The target was a LysR family transcriptional regulator from Archaea.

Target sequence: MKLKAKVWLERDGWPLLGEGRARLLEAIDEERSILKAAEKLEMSYRHAWGIIQRVNKAWGEDVVRSARGGKKGGKTELTANGRALLNEYHEKVATLERFLR

Starting antibody Fv: VH: EVQLVESGGGLVQPGGSLRLSCATSGYSISKGFMHWMRQAPGKGLEWVAGISGYTGSTSYADSVKGRFTISVDKSKNTLYLQMNSLRAEDTAVYYCARNLYYTSSLSGTLFNVWGQGTLVTVSS VL: DIQMTQSPSSLSASVGDRVTITCRASQDISGSLNWYQQKPGKAPKLLIYYAKYLRSGVPSRFSGSGSGTDYTLTISSLQPEDFATYYCQQSETVPLTFGAGTKVEIK

Modelled complex:
Amino acid sequence: MKLKAKVWLERDGWPLLGEGRARLLEAIDEERSILKAAEKLEMSYRHAWGIIQRVNKAWGEDVVRSARGGKKGGKTELTANGRALLNEYHEKVATLERFLR
Amino acid sequence: EVQLVESGGGLVQPGGSLRLSCATSGYSISKGFMHWMRQAPGKGLEWVAGISGYTGSTSYADSVKGRFTISVDKSKNTLYLQMNSLRAEDTAVYYCARNLYYTSSLSGTLFNVWGQGTLVTVSS
Amino acid sequence: DIQMTQSPSSLSASVGDRVTITCRASQDISGSLNWYQQKPGKAPKLLIYYAKYLRSGVPSRFSGSGSGTDYTLTISSLQPEDFATYYCQQSETVPLTFGAGTKVEIK
């Protein structure tokens, strides 16, 4: 028998990032496309975009961008700010998982 | 806590071979990227090689391509660096390190956990 | 390959001084810049990641800034434990590359 927990980050009382939103950002980085990430996670593009906008607002920074505009055509990627947010989430989760063992 | 422990360093003649190990605990190496860095005595840091624990995809610095092989043994949770055709300029402390944080590629890599290092001396 | 030019190569400072270290990339790295501290005989420790984010447990006297090609690490009031060598590292492209280091010494 194992103890399990669900966790999410908040900022100023607003939900910021939990497992589901983190998976969306990871999928965007993997697929280089919001549309393909949404399809992989079985959600609509509109819903995925709404999540991104809520994350941007709570984080205070844009978390996605068009990759290196003008070079090979715009692909979607995480910004450094978005990678920082994912890093913060994973650090907190890893710390909690060590405690729960 | 995540711990990385290097071993296998030592004195070796030019042209020789050596295999470094990095035992990991508190972390599954199948869940991320692992790397080797090195630092020649009194010098700066150099990235040597990286491997995806997800896909097994590898990458190498030009200075070691064709001579060094990075690999993992998932059942032993251990990272390896096979070093062949060693040269004097390969003399360094070798560190294993990992990027705890998510990335789908080597872009965005940072090294938040490092081992203690193991010294490799290549000398006649 | 992206080359990282770090300056100064060394500096002498007193406890309480404000210390600034710079790092210039040979091309735009879009904030994908990390800072490490290394003391003699020890492995490097990550201080700041993605230009400006302070790793948990790192004192707030450390800060990072910059964008594009130019990045700065600042120690607002140097403490005795801050005498070390500092490295920047870019993660925009492979091969991952480090600056040559800045040694901060006691005056």
């Amino acid at each position: 028998m194992k103890l399990k927990a669900k966790v999410w980050l908040e900022r100023d009382g607003w939900p910021l990032l939990g497992e589901g939103r983190a998976r969306l950002l990871e999928a965007i980085d993997e697929e280089r496309s919001i549309l393909k990430a949404a399809e992989k996670l079985e959600m609509s593009y509109r819903h995925a975009w709404g999540i991104i906008q809520r994350v941007n607002k709570a984080w205070g920074e844009d978390v996605v961008r068009s990759a290196r505009g003008g070079k090979k055509g715009g692909k979607t990627e995480l910004t450094a700010n978005g990678r920082a947010l994912l890093n913060e989430y994973h650090e907190k989760v890893a710390t909690l998982e060590r405690f729960l063992r | 806590e995540v711990q990385l422990v290097e071993s296998g360093g030592g004195l070796v003649q030019p042209g020789g071979s050596l295999r470094l190990s990095c035992a990991t605990s508190g972390y599954s190496i199948s869940k991320g990227f692992m790397h080797w860095m090195r630092q020649a005595p009194g010098k700066g840091l150099e990235w040597v090689a990286g491997i995806s624990g997800y896909t097994g995809s590898t990458s190498y610095a030009d200075s070691v391509k064709g001579r060094f092989t990075i690999s993992v043994d998932k059942s032993k949770n251990t990272l390896y660096l096979q070093m062949n055709s060693l040269r004097a300029e390969d003399t360094a402390v070798y560190y294993c390190a990992r990027n705890l944080y998510y990335t789908s590629s080597l872009s965005g890599t940072l090294f938040n956990v490092w081992g203690q290092g193991t010294l490799v001396t290549v000398s006649s | 390959d992206i080359q990282m030019t770090q300056s100064p190569s060394s500096l002498s400072a007193s406890v309480g001084d404000r210390v600034t270290i710079t790092c210039r990339a040979s091309q735009d790295i879009s904030g994908s810049l990390n800072w490490y501290q290394q003391k003699p005989g020890k492995a490097p420790k990550l201080l700041i990641y993605y230009a400006k984010y302070l790793r948990s447990g790192v004192p707030s006297r450390f800060s990072g800034s910059g964008s594009g090609t130019d990045y700065t690490l600042t120690i607002s009031s140097l403490q005795p434990e801050d005498f070390a060598t500092y490295y920047c590292q870019q993660s925009e492209t492979v091969p991952l590359t480090f600056g040559a280091g800045t040694k901060v010494e006691i005056k």

Every structure and outcome described here came from a model's prediction, and none was measured in an experiment.

The first round changed light-chain Tyr50 to Asp (numbering is sequential along each chain), and the binder was predicted to bind far worse than the starting design, which remained the baseline. The tyrosine had rested against the target's Ala80, Arg83 and Ala84, a helical patch whose small alanines leave room for a ring. The variant could not be placed reliably, but a short, charged side chain was probably poor cover for that surface.

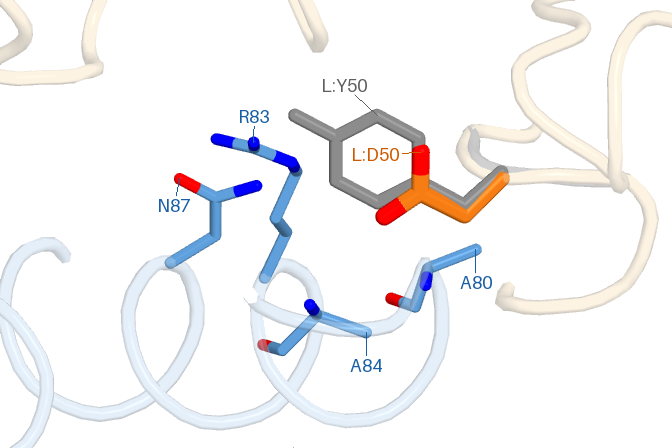
Light-chain Tyr50 (gray) to Asp (orange), laid onto the earlier pose, with target Ala80, Arg83, Ala84 and Asn87 in blue. Here and below, any dashes link polar atoms that lie close in one sampled model; the text follows the consensus of the predictions, so the two can differ.

Round two, heavy-chain Tyr101 to Asn, was a predicted regression from the baseline. This CDR-H3 tyrosine had lain against the target's Asn87. Asparagine keeps a polar end but gives up the broad aromatic face, a plausible cost, although the variant's pose was too uncertain to show it.

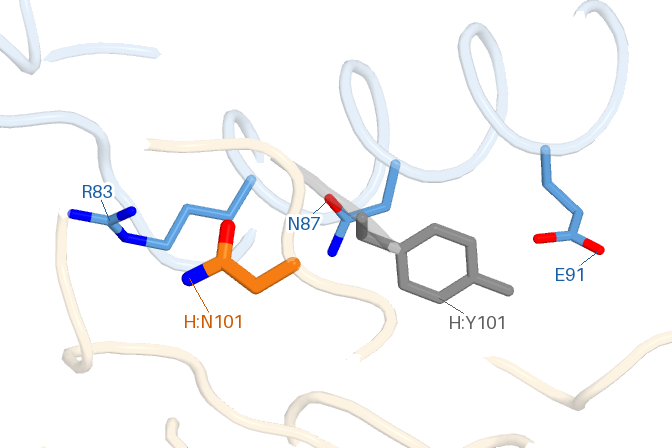
Heavy-chain Tyr101 to Asn, with target Arg83, Asn87 and Glu91.

With light-chain Tyr53 changed to Gln, the modelled binder held the target far less firmly. This CDR-L2 tyrosine had done two jobs, packing against the target's Trp59 and Ala84 and hydrogen bonding to its Asn81. No dependable pose emerged, but since glutamine can also form hydrogen bonds, the ring may have been the greater loss.

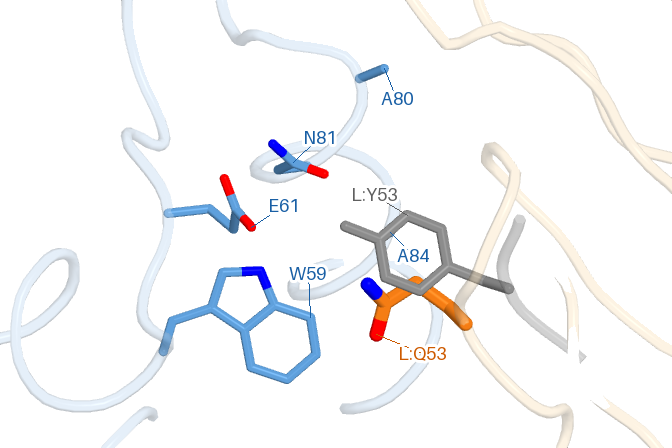
Light-chain Tyr53 to Gln, with target Trp59, Asn81 and Ala84.

Changing heavy-chain Leu110 to Pro gave a much weaker predicted binder. The leucine had only grazed the target's Asn87, so lost contact hardly explained the drop, and the variant's placement was uncertain. Proline restricts the backbone and lacks an amide hydrogen, so it may have distorted CDR-H3.

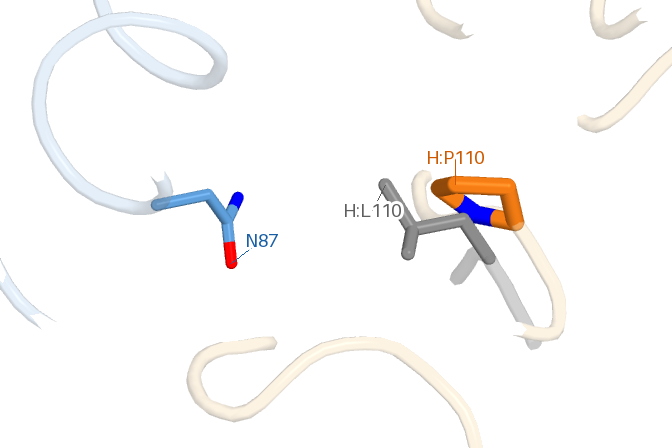
Heavy-chain Leu110 to Pro, with target Asn87.

When light-chain Ser32 was changed to Tyr, the binder was predicted to bind better. The CDR-L1 serine had made no consistent contact. Tyrosine reached the target's Ala80 and Arg83, and hydrogen bonded to both Arg83 and the backbone of target Leu78. It apparently added a second ring to the patch already occupied by light-chain Tyr50. This variant became the baseline.

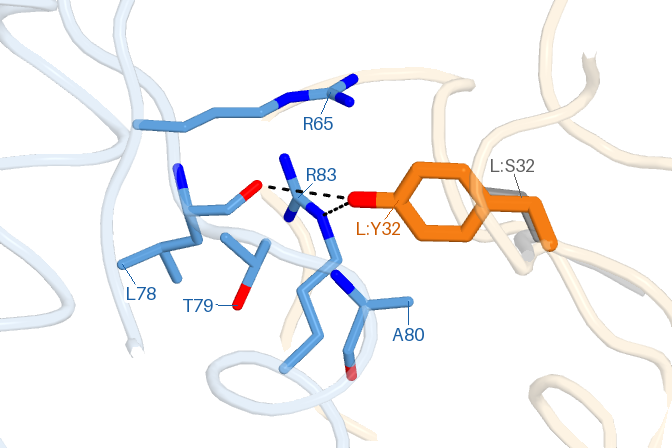
Light-chain Ser32 to Tyr, with target Leu78, Ala80 and Arg83.

Round six, light-chain Tyr49 to His, was computed as a step back from the new baseline. Although a framework residue, the tyrosine had spanned the target's Ala84 and Asn87, whereas the smaller histidine reached only Ala84. Elsewhere, heavy-chain Tyr101 gained contact with target His90, while heavy-chain Tyr102 and Ser104 lost hydrogen bonds to target Glu30 and Asp29, respectively. The cost may therefore have been spread across both chains.

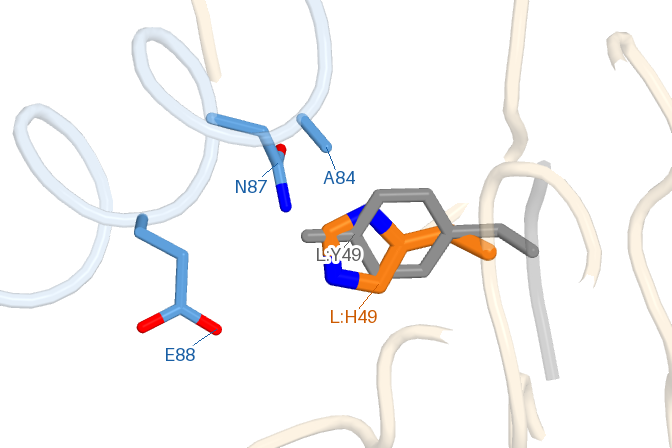
Light-chain Tyr49 to His, with target Ala84, Asn87 and Glu88.

With light-chain Arg55 changed to Lys, the binder was expected to hold the target about as firmly. The CDR-L2 arginine had formed a salt bridge with the target's Glu91, while lysine, despite keeping the charge, found no lasting partner. That bridge seemed to contribute little, and the baseline kept arginine.

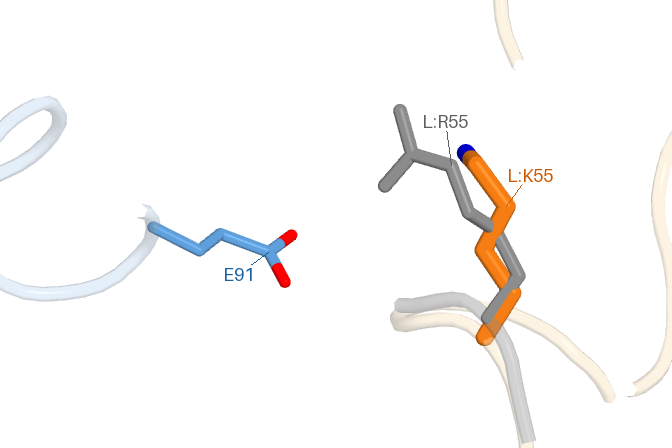
Light-chain Arg55 to Lys, with target Glu91.

Changing heavy-chain Ser105 to Met left the design a weaker binder in the prediction. The CDR-H3 serine had just brushed the target's Arg83, and methionine settled against nothing on the target. These contacts explained little, though a hydrophobic side chain left unburied may have been a liability.

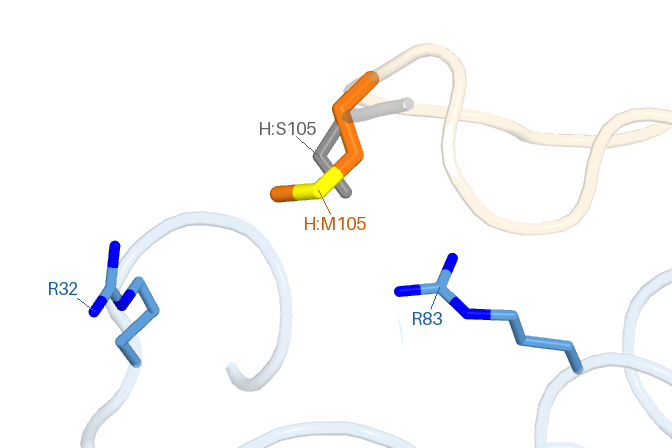
Heavy-chain Ser105 to Met, with target Arg32 and Arg83.

When heavy-chain Ser107 was changed to Lys, predicted binding improved. This CDR-H3 serine had also only skimmed the target's Arg83, but the long, positive lysine formed a salt bridge with target Glu77. That attraction presumably outweighed the nearby like charge of target Arg65. Meanwhile, heavy-chain Tyr102 moved its hydrogen bond from target Glu30 to Asp29, and heavy-chain Ser104 lost its backbone-mediated bonds with that aspartate. The lysine was carried forward.

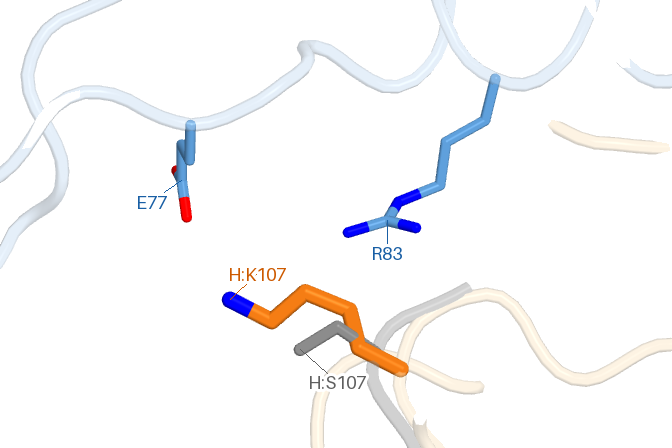
Heavy-chain Ser107 to Lys, with target Glu77 and Arg83.

Round ten, light-chain Ser30 to Arg, brought essentially no predicted difference from the baseline. The CDR-L1 serine had hydrogen bonded to the target's Arg65. Arginine instead lay against that residue, bringing two positive charges together, and formed a salt bridge with target Glu77. Heavy-chain Lys107 was also no longer close to target Arg65. Gains and losses may have cancelled, and serine stayed.

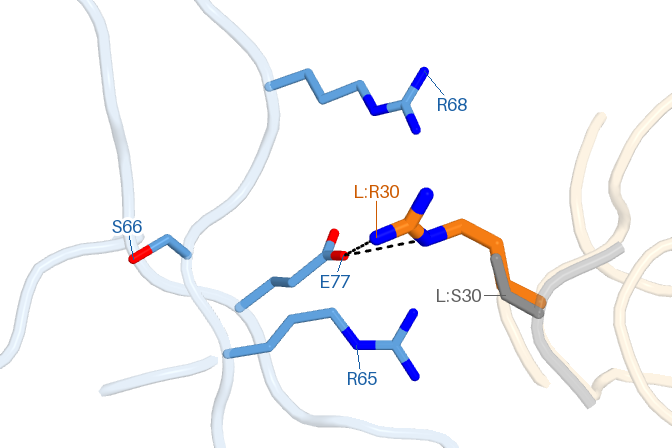
Light-chain Ser30 to Arg, with target Arg65 and Glu77.

With light-chain Tyr32 changed to Asp, the modelled binder held the target far less firmly. Aspartate made a salt bridge with the target's Arg83, but gave up the ring's packing against that residue and target Ala80. Heavy-chain Tyr102 and Ser104 also rearranged their hydrogen bonds around target Asp29 and Glu30. Pairing the arginine's charge appeared to be no substitute for covering the patch.

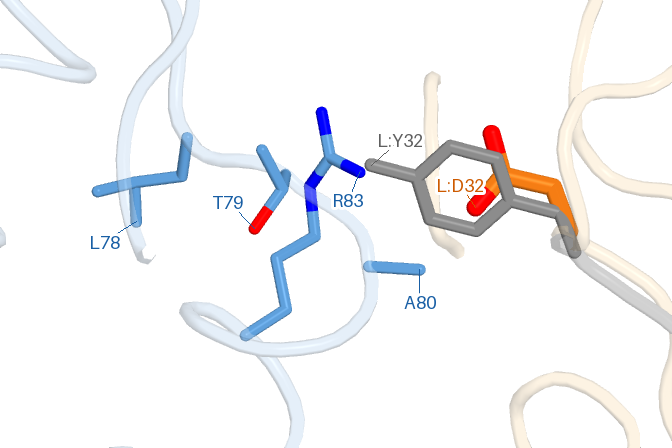
Light-chain Tyr32 to Asp, with target Leu78, Ala80 and Arg83.

Changing light-chain Tyr50 to Leu produced a much weaker predicted binder. Leucine still touched the target's Arg83 and Ala84 but missed its Ala80, and a restored salt bridge from light-chain Arg55 to target Glu91 did not compensate. Taken with the earlier aspartate, this suggested that the CDR-L2 site needed a ring's reach and flat shape as well as hydrophobicity.

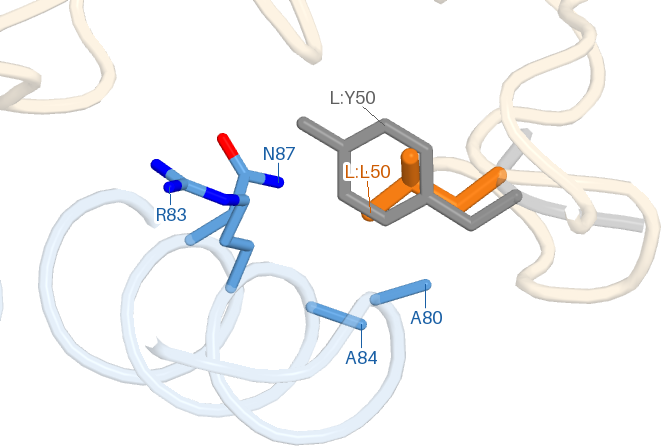
Light-chain Tyr50 to Leu, with target Ala80, Arg83 and Ala84.

When light-chain Glu92 was changed to Gln, the binder was predicted to bind about equally well. This CDR-L3 glutamate had paired with the target's Arg68 in the starting design, but by now had no persistent contact, so removing its charge probably cost little. Glutamine found no partner either, although heavy-chain Lys107 gained contact with target Arg83. The change was not kept.

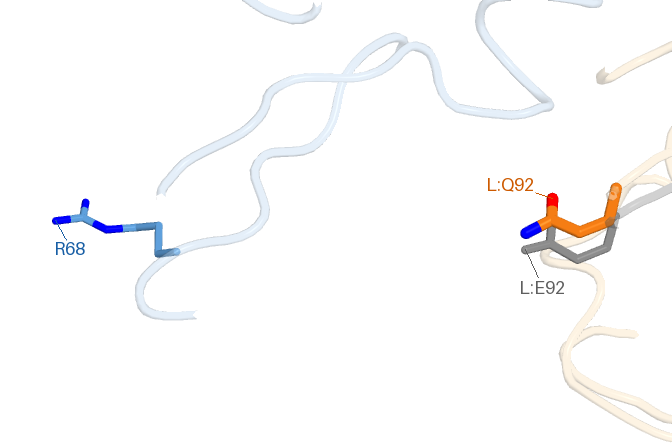
Light-chain Glu92 to Gln, with target Arg68.

Round fourteen, light-chain Tyr50 to Gly, was a large computed regression. Without a side chain, the position lost its hold on the target's Ala80, Arg83 and Ala84. Heavy-chain Tyr102 also lost contact with target Asp29 and Leu86, while light-chain Arg55 regained its bridge to target Glu91. Removing the ring probably left a gap that unsettled the wider interface.

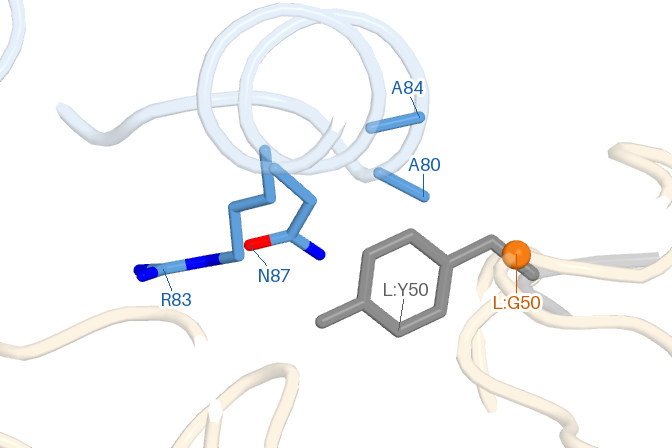
Light-chain Tyr50 to Gly, with target Ala80, Arg83 and Ala84.

With light-chain Tyr50 changed to Glu, the binder was expected to hold the target far less firmly. Glutamate could in principle pair with the target's Arg83, but there was no trustworthy pose to inspect. Two acids, leucine and glycine had now all fared badly, pointing to the lost aromatic cover over target Ala80, Arg83 and Ala84 as the likely common cause.

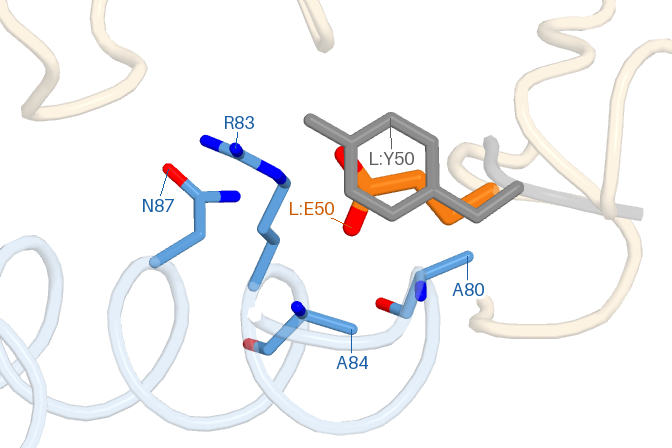
Light-chain Tyr50 to Glu, with target Ala80, Arg83 and Ala84.

Changing light-chain Ser30 to Gln left predicted binding much like the baseline's. Glutamine preserved the hydrogen bond to the target's Arg65 and added packing against it, and light-chain Arg55 again paired with target Glu91. As with arginine here, extra contact brought no clear benefit, suggesting a tolerant position. Serine was retained.

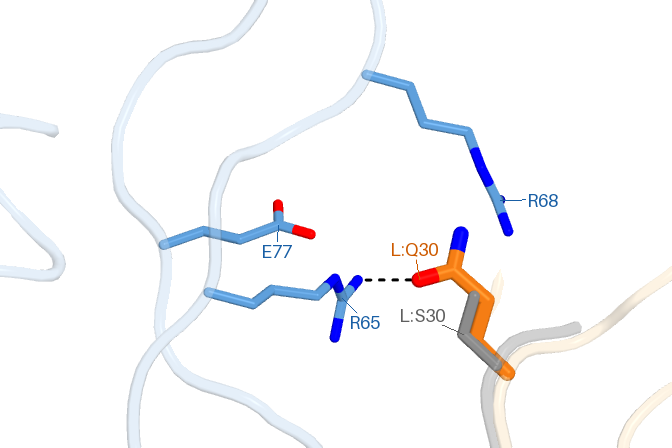
Light-chain Ser30 to Gln, with target Arg65, Arg68 and Glu77.

When heavy-chain Asn112 was changed to Gln, the binder was predicted to bind better. The CDR-H3 asparagine had made no regular contact, whereas glutamine, carrying the same amide one carbon farther out, hydrogen bonded to the target's Asn87. Light-chain Tyr49 gained a hydrogen bond to that residue too, so the extra reach may have organized a small polar network. This change joined the baseline.

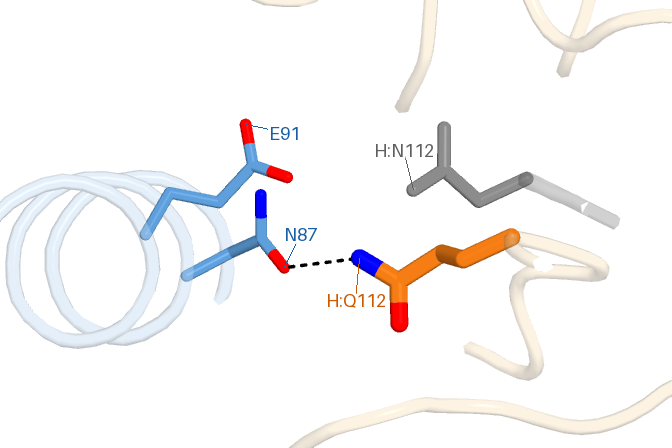
Heavy-chain Asn112 to Gln, with target Asn87 and Glu91.

Round eighteen, light-chain Tyr49 to His on this updated baseline, was a predicted regression. Histidine kept the packing and hydrogen bond with the target's Asn87 but lost its Ala84, the reverse of round six. In both settings, the smaller ring seemed unable to span the two residues as tyrosine did.

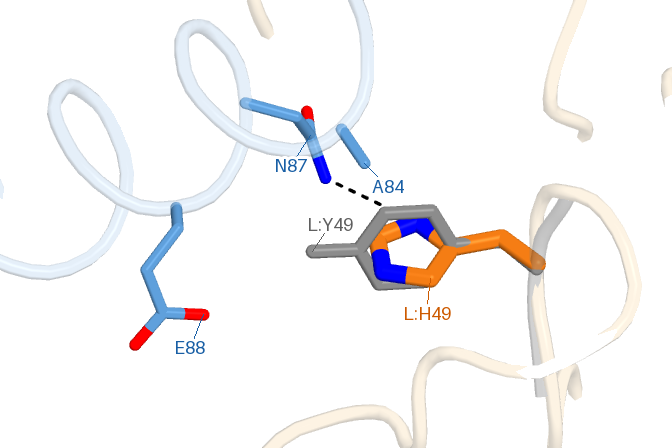
Light-chain Tyr49 to His, with target Ala84, Asn87 and Glu88.

The best design combined light-chain Ser32 to Tyr, heavy-chain Ser107 to Lys and heavy-chain Asn112 to Gln, and was predicted to bind far better than the starting antibody.

Final sequence: VH: EVQLVESGGGLVQPGGSLRLSCATSGYSISKGFMHWMRQAPGKGLEWVAGISGYTGSTSYADSVKGRFTISVDKSKNTLYLQMNSLRAEDTAVYYCARNLYYTSSLKGTLFQVWGQGTLVTVSS VL: DIQMTQSPSSLSASVGDRVTITCRASQDISGYLNWYQQKPGKAPKLLIYYAKYLRSGVPSRFSGSGSGTDYTLTISSLQPEDFATYYCQQSETVPLTFGAGTKVEIK

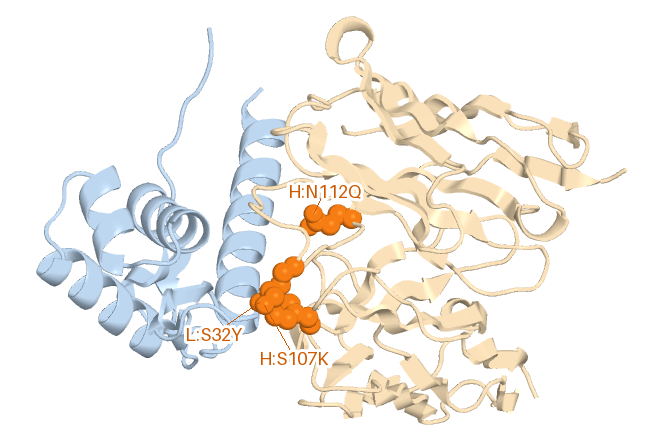
The final complex, with the target pale blue, the binder pale orange and the changed side chains as orange spheres.

Overall, the predictions favored aromatic cover along the target helix running through Ala80, Arg83, Ala84 and Asn87. Light-chain Tyr32, Tyr49, Tyr50 and Tyr53 supplied it, with Tyr53 also reaching target Trp59 and Asn81. Tyrosine was preferred to asparagine at heavy-chain position 101, which ended up against target His90, Glu91 and Ala94.

Around that core, they favored polar side chains long enough to reach a partner: heavy-chain Lys107 for target Glu77, and heavy-chain Gln112 for target Asn87. Heavy-chain Tyr102 and Ser104 and light-chain Lys52 engaged target Glu30, Asp29 and Glu61, respectively, but were never varied, so their importance remained untested.

The changes tried at light-chain positions 30, 55 and 92 made little difference. What the predictions argued against was trading the tested tyrosines for smaller or acidic residues, even to gain a salt bridge, and placing proline at heavy-chain position 110 or methionine at heavy-chain position 105.